# Tuning an antibody against a BolA/IbaG protein

The target is a BolA/IbaG family iron-sulfur metabolism protein from Pseudomonadota.

Target sequence: MIADEMQERLRELQPSRLEIIDESEGHRGHGGWREGGETHFRIVIASPQFAGLGRVAQHRLVHRTLGDIVPRIHALALELAES

Starting antibody Fv, numbered sequentially along VH and VL: VH: DVQLQESGPSLVKPSQTLSLTCSVTGDSVTSNFWSWIRKFPGNRLEYMGYVDFDGDTFYNPSLKSRISITRDTSKNQYYLDLNSVTTEDTATYYCANLFNGYWGQGTLVTVSA VL: DIVLTQSPATLSVTPGNSVSLSCRASQSVRKFLHWYQQKSHESPRLLIKFANELQSGIPSRFSGSGSGTDFTLSINSVETEDFGMYFCQQSLTDPFTFGGGTKLEIK

The predicted pose of the binder on its target:
């Protein structure tokens, strides 16, 4: 499961809150959607490692941490907090 | 492959608005952070600002609210407007996606009477 | 704004020798420090991201080190195509800032 892989990698950021939501069904019949899901994700994450980072840096840190998972999905939405 | 290309005038008179276009191919202006950066004579680089995937903007406070960055998603372009220019705004202007390290080729804009 | 100070301003080297370029930040940028090369009439080219991660397609003679406030770009066995300007850039906070650059030139 891609969500399980995401959760394992995001542990590196020592999150105080982590929620990974497969939103693929909400995009049924639109670009990038496939039967069986795992195409559209929303991640809610609170991490002390975001402290002091600007908006671009916070996004870039999550993408760097997810690494090669990012090109394997169609869409990723992030809700980021410091704690 | 992602490509960025600047276009616009090479000469602007003081007090006018400098307006530039960045045409993006290989990626969407709705899917990341899209920036303007300028390089002054003497090799000093200044980050000017961005428009993000939601259409929200950030502007460097050093530009004192003279800057506006907008986009046209149907043309896959984003734009720089810099108001009330002076000769100190003479620079090579780049559009860039610093998140992934993509830069346009740069366009020299001279501000002169 | 976070100030990045690069030294030396100019570095003359004979091809085949190795060099190190310095970037010092006015406050910690953690590992959010990146290195770019810019040759005459070209756009900046990303070499190193996050202090020590080599960008895809960049020769392995380039390497980066450091964390916090002191960073180094190393070029092992300089080649003639390596001459040009080198900039560091911090991405910890907005606005991003750049160092003043080091010019690498033939000795």
């Amino acid at each position: 499961m891609i969500a399980d892989e995401m959760q394992e990698r995001l542990r590196e950021l020592q999150p105080s809150r982590l929620e990974i939501i497969d939103e693929s069904e909400g995009h049924r019949g639109h670009g990038g959607w496939r039967e069986g899901g795992e195409t559209h994700f929303r991640i809610v994450i609170a991490s002390p490692q975001f402290a002091g980072l600007g908006r671009v840096a916070q996004h870039r840190l999550v993408h760097r941490t997810l690494g090669d998972i990012v090109p394997r999905i169609h869409a990723l939405a992030l809700e980021l907090a410091e704690s | 492959d992602v490509q960025l290309q600047e276009s616009g005038p090479s000469l602007v008179k003081p007090s006018q608005t400098l307006s530039l276009t960045c045409s993006v191919t290989g990626d969407s202006v709705t899917s990341n952070f899209w920036s303007w950066i300028r390089k002054f004579p003497g090799n000093r680089l200044e980050y000017m600002g961005y428009v993000d995937f939601d259409g929200d903007t950030f502007y460097n406070p050093s530009l004192k609210s003279r800057i506006s960055i907008t986009r046209d998603t149907s043309k896959n372009q984003y734009y720089l407007d810099l108001n009330s220019v002076t000769t100190e705004d003479t620079a090579t202007y780049y559009c860039a996606n610093l998140f992934n390290g993509y830069w346009g080729q740069g366009t020299l804009v001279t501000v002169s009477a | 704004d976070i100030v990045l100070t690069q030294s030396p301003a100019t570095l003359s080297v004979t091809p085949g020798n190795s060099v190190s370029l310095s970037c010092r930040a006015s406050q910690s940028v953690r590992k959010f420090l990146h290195w770019y090369q810019q040759k005459s009439h070209e756009s900046p080219r990303l070499l190193i991201k996050f202090a020590n991660e080599l960008q895809s397609g960049i020769p392995s003679r380039f390497s980066g080190s450091g964390s916090g406030t002191d960073f180094t770009l190393s070029i092992n066995s300089v080649e003639t195509e390596d001459f040009g300007m080198y900039f560091c850039q911090q991405s910890l906070t907005d606005p991003f800032t750049f160092g003043g650059g080091t010019k690498l030139e033939i000795k």

Every structure and binding outcome here comes from computation rather than experiment.

## Facing the target's helix

Round 1 combines VL F50Y+L92R+F96M. VL Phe50 rests against target Arg60 and Arg64, VL Leu92 against target Leu53, and VL Phe96 against target Val56. Do these swaps hurt binding?

Result: Yes, predicted binding suffers badly. Similar contacts survive, and VL Tyr50 trades packing on target Arg60 for a hydrogen bond to its backbone. These small differences don't explain the drop.

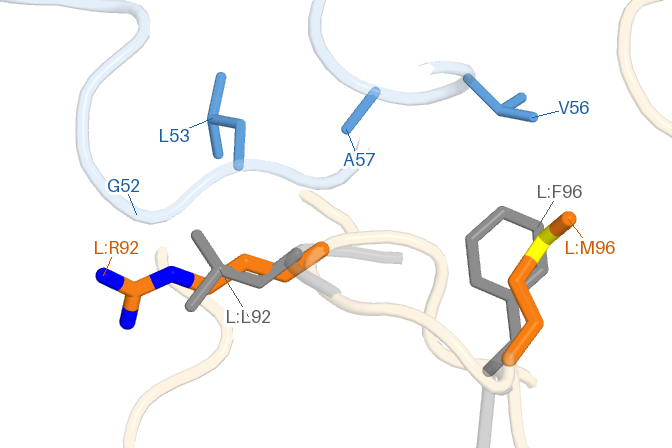
VL L92R+F96M near target Gly52, Leu53, Val56 and Ala57, with old side chains gray, new ones orange and target residues blue. Here and below, any dashes link polar atoms that lie close in one sampled model; only those that persist from model to model count as bonds in the text.

Round 2, VH F53P + VL F96P, replaces rings touching target His59 and Val56, respectively. Is binding diminished?

Result: Yes, it is predicted to weaken. Neither proline keeps a lasting contact, and VL Arg30 loses its hydrogen bond to the target's Gln49 backbone. Proline's rigidity may also distort the loops.

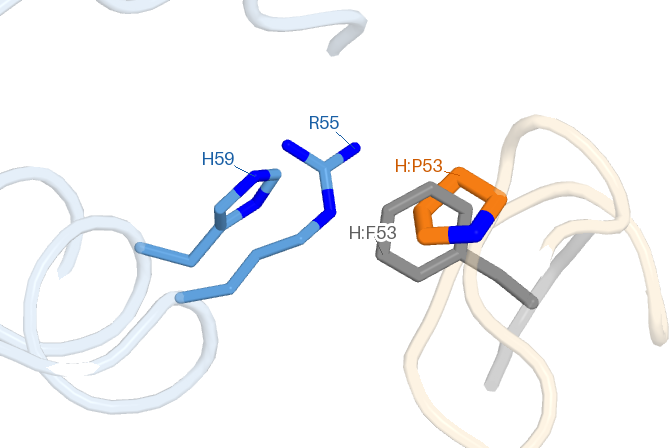
VH F53P beside target Arg55 and His59.

Round 3 is VH D52N + VL L92Y. VH Asp52 forms a salt bridge with target Arg55, while VL Leu92 touches target Leu53 and bonds backbone to backbone with Gly54. Helps, hurts, or neutral?

Result: Hurts predicted binding severely, leaving no reliable docked structure. Losing the charge pair is a plausible cause, though tyrosine's bulk could contribute.

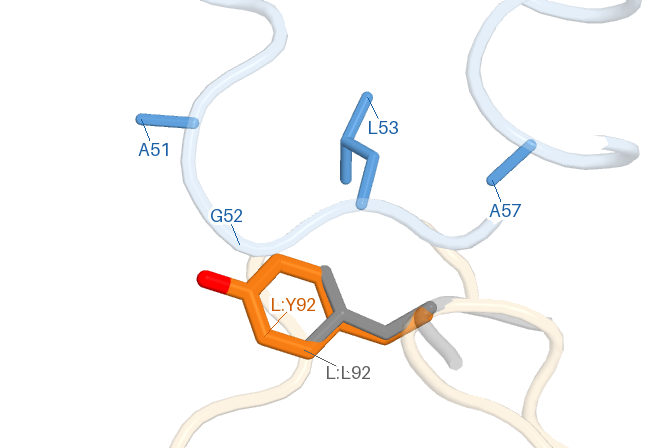
VL L92Y, overlaid on the earlier pose, with target Ala51, Gly52, Leu53 and Ala57.

Round 4 tries VH Y50S + VL K49F. VH Tyr50 leans on target Val56, and framework residue VL Lys49 grazes target Arg60. Does this variant bind more tightly?

Result: No, modelled binding is far weaker, and the antibody's placement is uncertain. Serine may leave target Val56 poorly covered, but the framework swap could matter too.

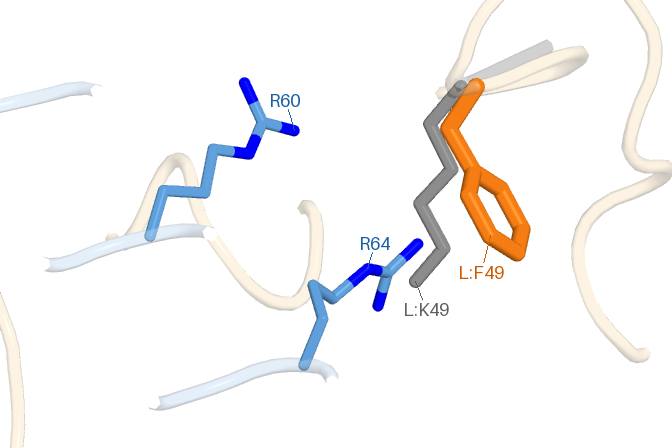
VL K49F near target Arg60 and Arg64.

## The light-chain loops

Round 5 makes one swap, VL F32V, where the ring covers target Leu53, Ala57 and Leu61. Does it hurt binding?

Result: Yes, predicted binding falls sharply, with no convincing complex. Valine is hydrophobic too, but probably too short to span this patch.

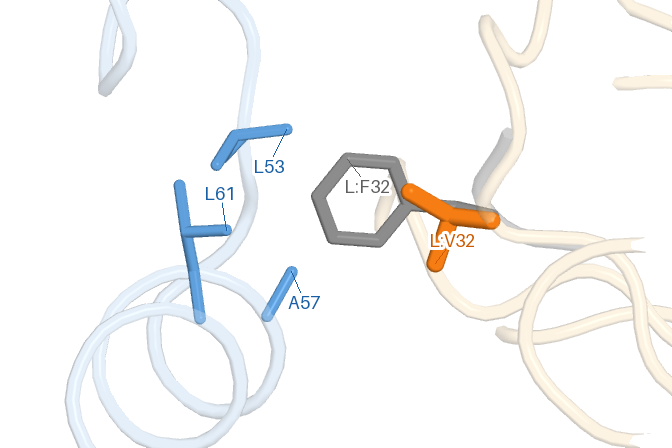
VL F32V, overlaid on the earlier pose, with target Leu53, Ala57 and Leu61.

Round 6, VL F96A, removes a CDR-L3 ring that contacts target Val56. Is binding diminished?

Result: No, predicted binding is enhanced, and this variant replaces the start as the working design. VL Ala96 has no persistent target contact, so contacts alone don't explain the gain. Perhaps the ring crowds a spot that VH Phe33 and VH Tyr50 already cover.

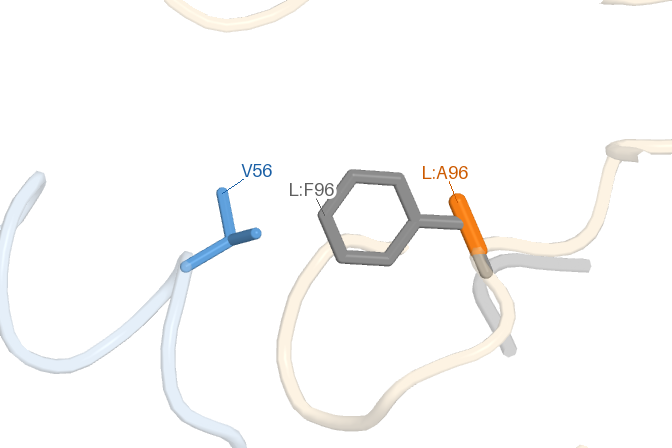
VL F96A beside target Val56.

Round 7 repeats VL F32V on the new working design, again shrinking the side chain over target Leu53, Ala57 and Leu61. Helps, hurts, or neutral?

Result: Hurts greatly in the prediction, again without a dependable structure. This patch seems to need the larger side chain in either background.

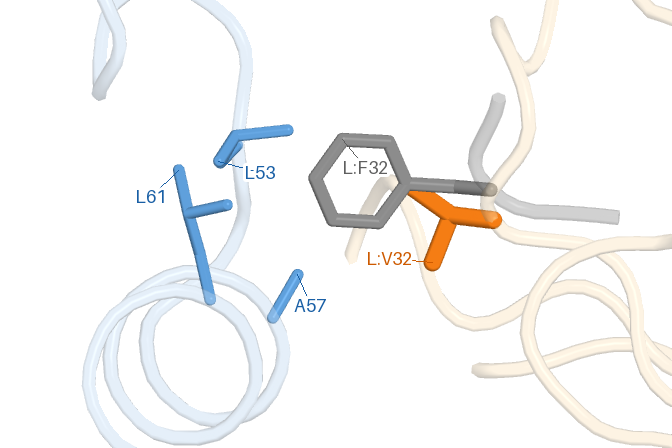
VL F32V with target Leu53, Ala57 and Leu61.

Round 8 is VL F50A+L92N, replacing the ring against target Arg60 and Arg64 and the leucine against target Leu53. Is binding tighter than in the working design?

Result: No, it is expected to be much weaker, and the binding geometry is unresolved. Aromatic faces suit arginine side chains, so the missing ring is a reasonable suspect, though neither swap is isolated.

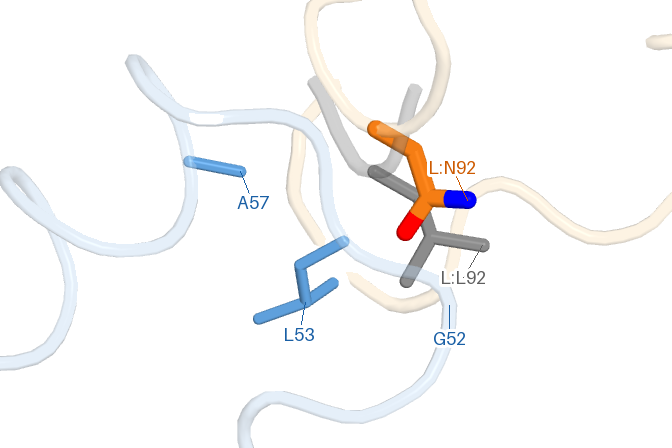
VL L92N near target Gly52, Leu53 and Ala57.

Round 9 changes only the leucine beside target Leu53, with VL L92M. Does binding suffer?

Result: No, the prediction is essentially neutral, and the swap is not kept. Methionine retains the packing on target Leu53 and the backbone bond to Gly54, and adds contact with Gly52 for no evident benefit.

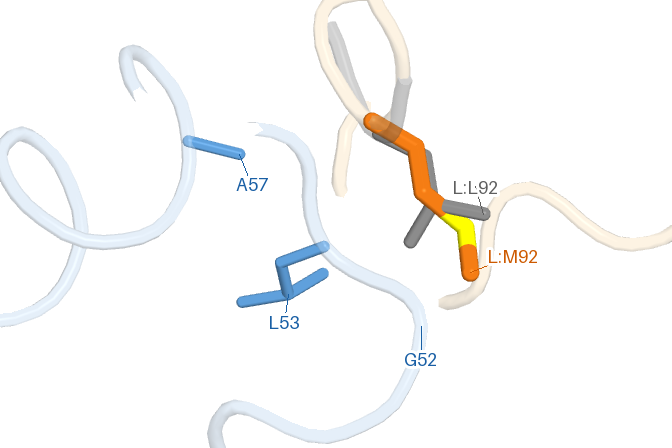
VL L92M near target Gly52, Leu53 and Ala57.

## The heavy-chain loops

Round 10 combines VH L98W+F99Q + VL F32I. The VH Leu98 backbone hydrogen-bonds to target Arg60, VH Phe99 nestles among target His59, Arg60 and His63, and VL Phe32 covers the target's Leu53 patch. Is binding diminished?

Result: Yes, computed binding drops steeply, and no trustworthy arrangement emerges. Losing two well-packed rings is probably costly, and tryptophan may not fit.

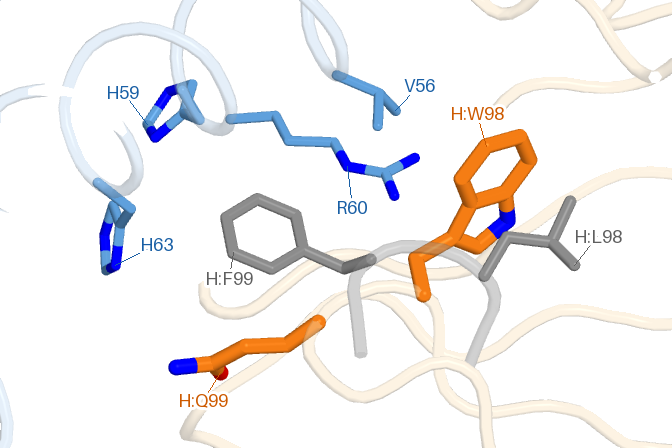
VH L98W+F99Q, overlaid on the earlier pose, with target Val56, His59, Arg60 and His63.

Round 11 is VH D52T+F53L + VL E53F. VH Asp52 and VL Glu53 pair with target Arg55 and Arg64, respectively, while VH Phe53 touches target His59. Helps, hurts, or neutral?

Result: Hurts predicted binding heavily, with no clear docking position. Removing the acids from both salt bridges likely suits this arginine-rich helix poorly.

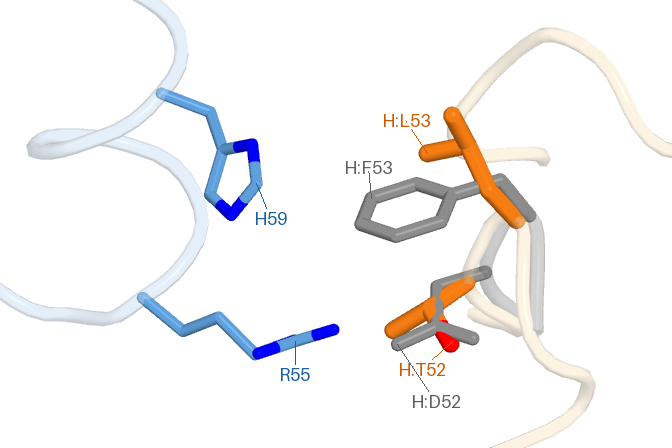
VH D52T+F53L, overlaid on the earlier pose, with target Arg55 and His59.

Round 12 brings VH S31N+F53Y. VH Ser31 has no regular partner, and VH Phe53 lies against target His59. Does this variant bind more tightly?

Result: Yes, predicted binding is tighter, and both swaps join the working design. VH Asn31 hydrogen-bonds to the target's His74 backbone and touches Ala75. VH Tyr53 contacts target His59 and Ala77 and hydrogen-bonds to His59 and the Leu78 backbone. Together, these new links apparently outweigh VL Arg30 losing its bond to target Gln49.

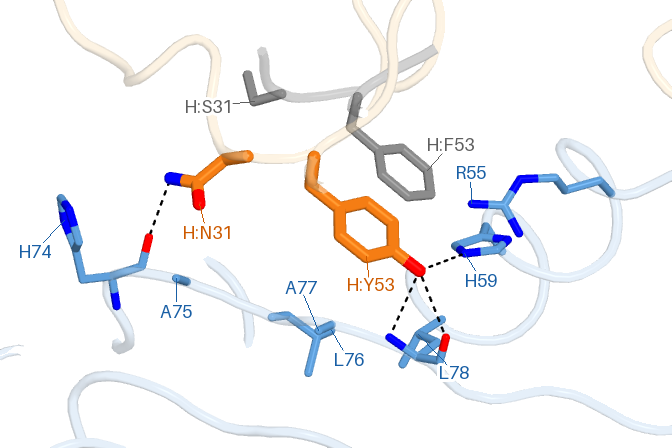
VH S31N+F53Y with target Arg55, His59 and His74 through Leu78.

Round 13 tries VH F33H+Y50H. Both original rings touch target Val56, and VH Phe33 starts out against target Arg55 and His59 as well. Do the histidines hurt binding?

Result: Yes, modelled binding is far worse, and the complex cannot be placed reliably. Smaller, more polar rings are probably poor partners for valine.

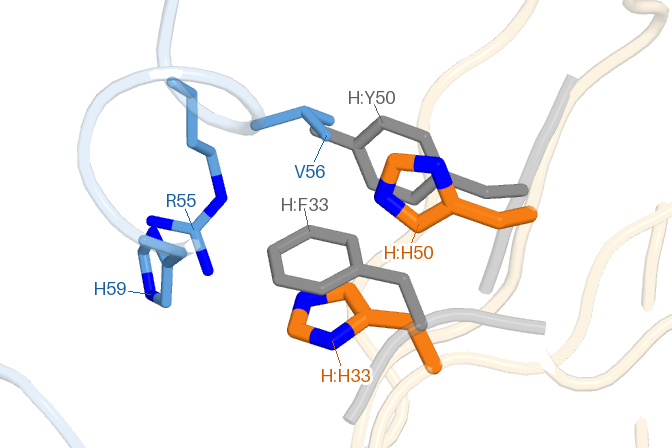
VH F33H+Y50H, overlaid on the earlier pose, with target Arg55, Val56 and His59.

## The CDR3 loops

Round 14, VL L92K, puts a positive charge where leucine meets target Leu53. Is binding diminished?

Result: No, predicted binding is about the same, and the working design stands. Lysine keeps the contacts with target Leu53 and Gly54, its hydrocarbon stem presumably standing in for leucine. VL Arg30 regains its bond to target Gln49 and touches Leu53.

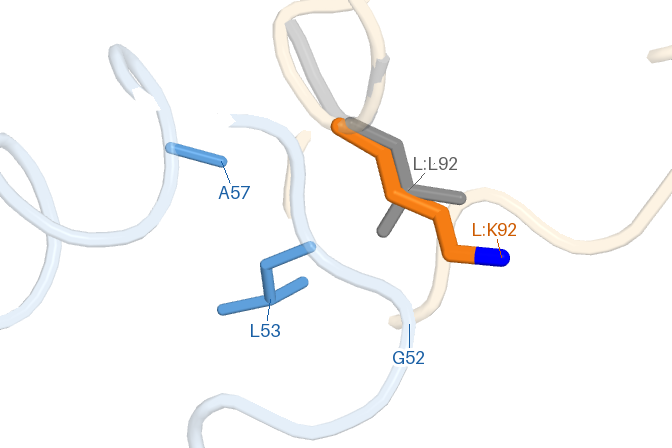
VL L92K near target Gly52, Leu53 and Ala57.

Round 15, VH L98E, places an acid where the binder's backbone bonds to target Arg60. Helps, hurts, or neutral?

Result: Hurts, by a large predicted margin. VH Glu98 only brushes target Arg60, and the backbone bond disappears. VH Asn31 and VH Asn32 find new contacts, but the former loses its bond to target His74, and VH Tyr53 releases target His59. The charge appears to shift the interface without gaining a salt bridge.

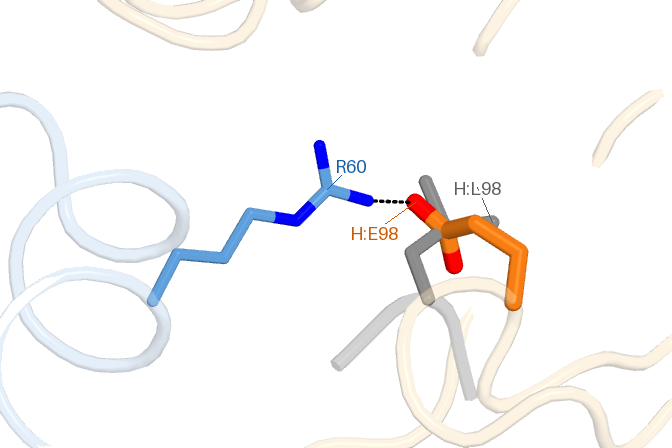
VH L98E beside target Arg60, with the old binder overlaid on the new pose.

Round 16 combines VH N100D + VL L92K+T93I. VH Asn100 makes no consistent contact, VL Leu92 meets target Leu53 and Gly54, and VL Thr93 skims target Gly52 and Gly54. Does this variant bind more tightly?

Result: Yes, computed binding improves, and all three swaps are carried forward. Their contacts hardly change, while VL Arg30 gains the same ones as in round 14, so the structure offers no clear explanation. Since VL L92K alone is neutral, the gain probably involves one or both of its companions.

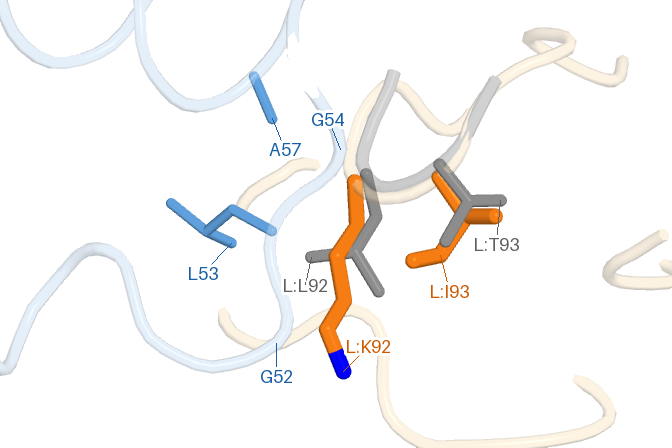
VL L92K+T93I with target Gly52, Leu53, Gly54 and Ala57.

## Along the target's strand

Round 17 is VH N31S+Y53N + VL K31S. VH Asn31 bonds to target His74, VH Tyr53 links target His59 with Ala77 and Leu78, and VL Lys31 has no stable partner. Do these swaps hurt binding?

Result: Yes, predicted binding suffers. The shorter VH residues only graze the strand, probably lacking the reach for its backbone. VL Ser31 just brushes target Arg64, and VL Arg30 loses a bond to the target's Ala51 backbone.

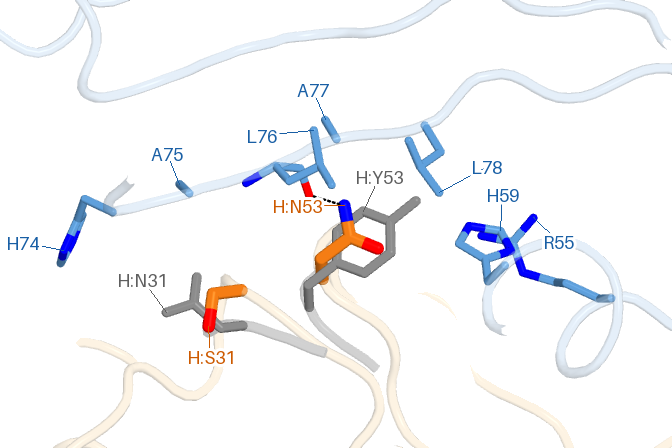
VH N31S+Y53N with target Arg55, His59 and His74 through Leu78.

## The whole interface

The best design comes from round 16 and is predicted to bind far better than the start, with a confidently modelled interface. It carries VH S31N+F53Y+N100D and VL L92K+T93I+F96A.

Final sequence: VH: DVQLQESGPSLVKPSQTLSLTCSVTGDSVTNNFWSWIRKFPGNRLEYMGYVDYDGDTFYNPSLKSRISITRDTSKNQYYLDLNSVTTEDTATYYCANLFDGYWGQGTLVTVSA VL: DIVLTQSPATLSVTPGNSVSLSCRASQSVRKFLHWYQQKSHESPRLLIKFANELQSGIPSRFSGSGSGTDFTLSINSVETEDFGMYFCQQSKIDPATFGGGTKLEIK

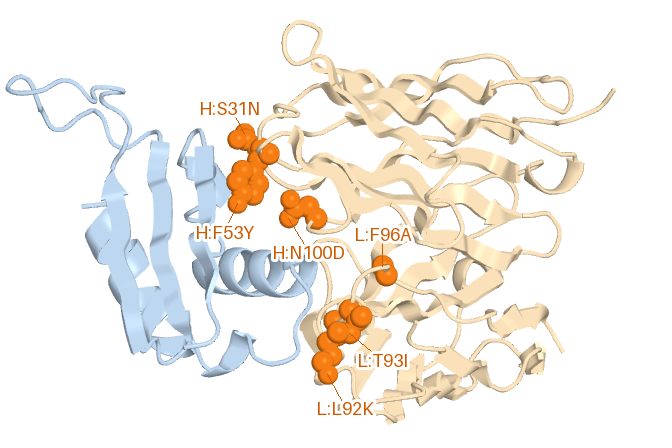
The final complex, with the target pale blue, the binder pale orange and side chains that differ from the start as orange spheres.

The predictions favor aromatic cover along the target's helix. The clearest case is VL Phe32 over target Leu53, Ala57 and Leu61. Combined swaps also suggest keeping the rings of VH Phe33, VH Tyr50, VH Phe99 and VL Phe50, plus the acids VH Asp52 and VL Glu53 opposite target Arg55 and Arg64.

At the target's strand, they favor side chains that can reach and hydrogen-bond to the backbone, as VH Asn31 and VH Tyr53 do together. VL position 96 does better with alanine than phenylalanine, while VL position 92 accepts leucine, methionine or lysine. The changes to avoid are shrinking VL Phe32, stripping the other helix-covering rings or the salt bridges, and putting glutamate at VH position 98, even with a target arginine nearby.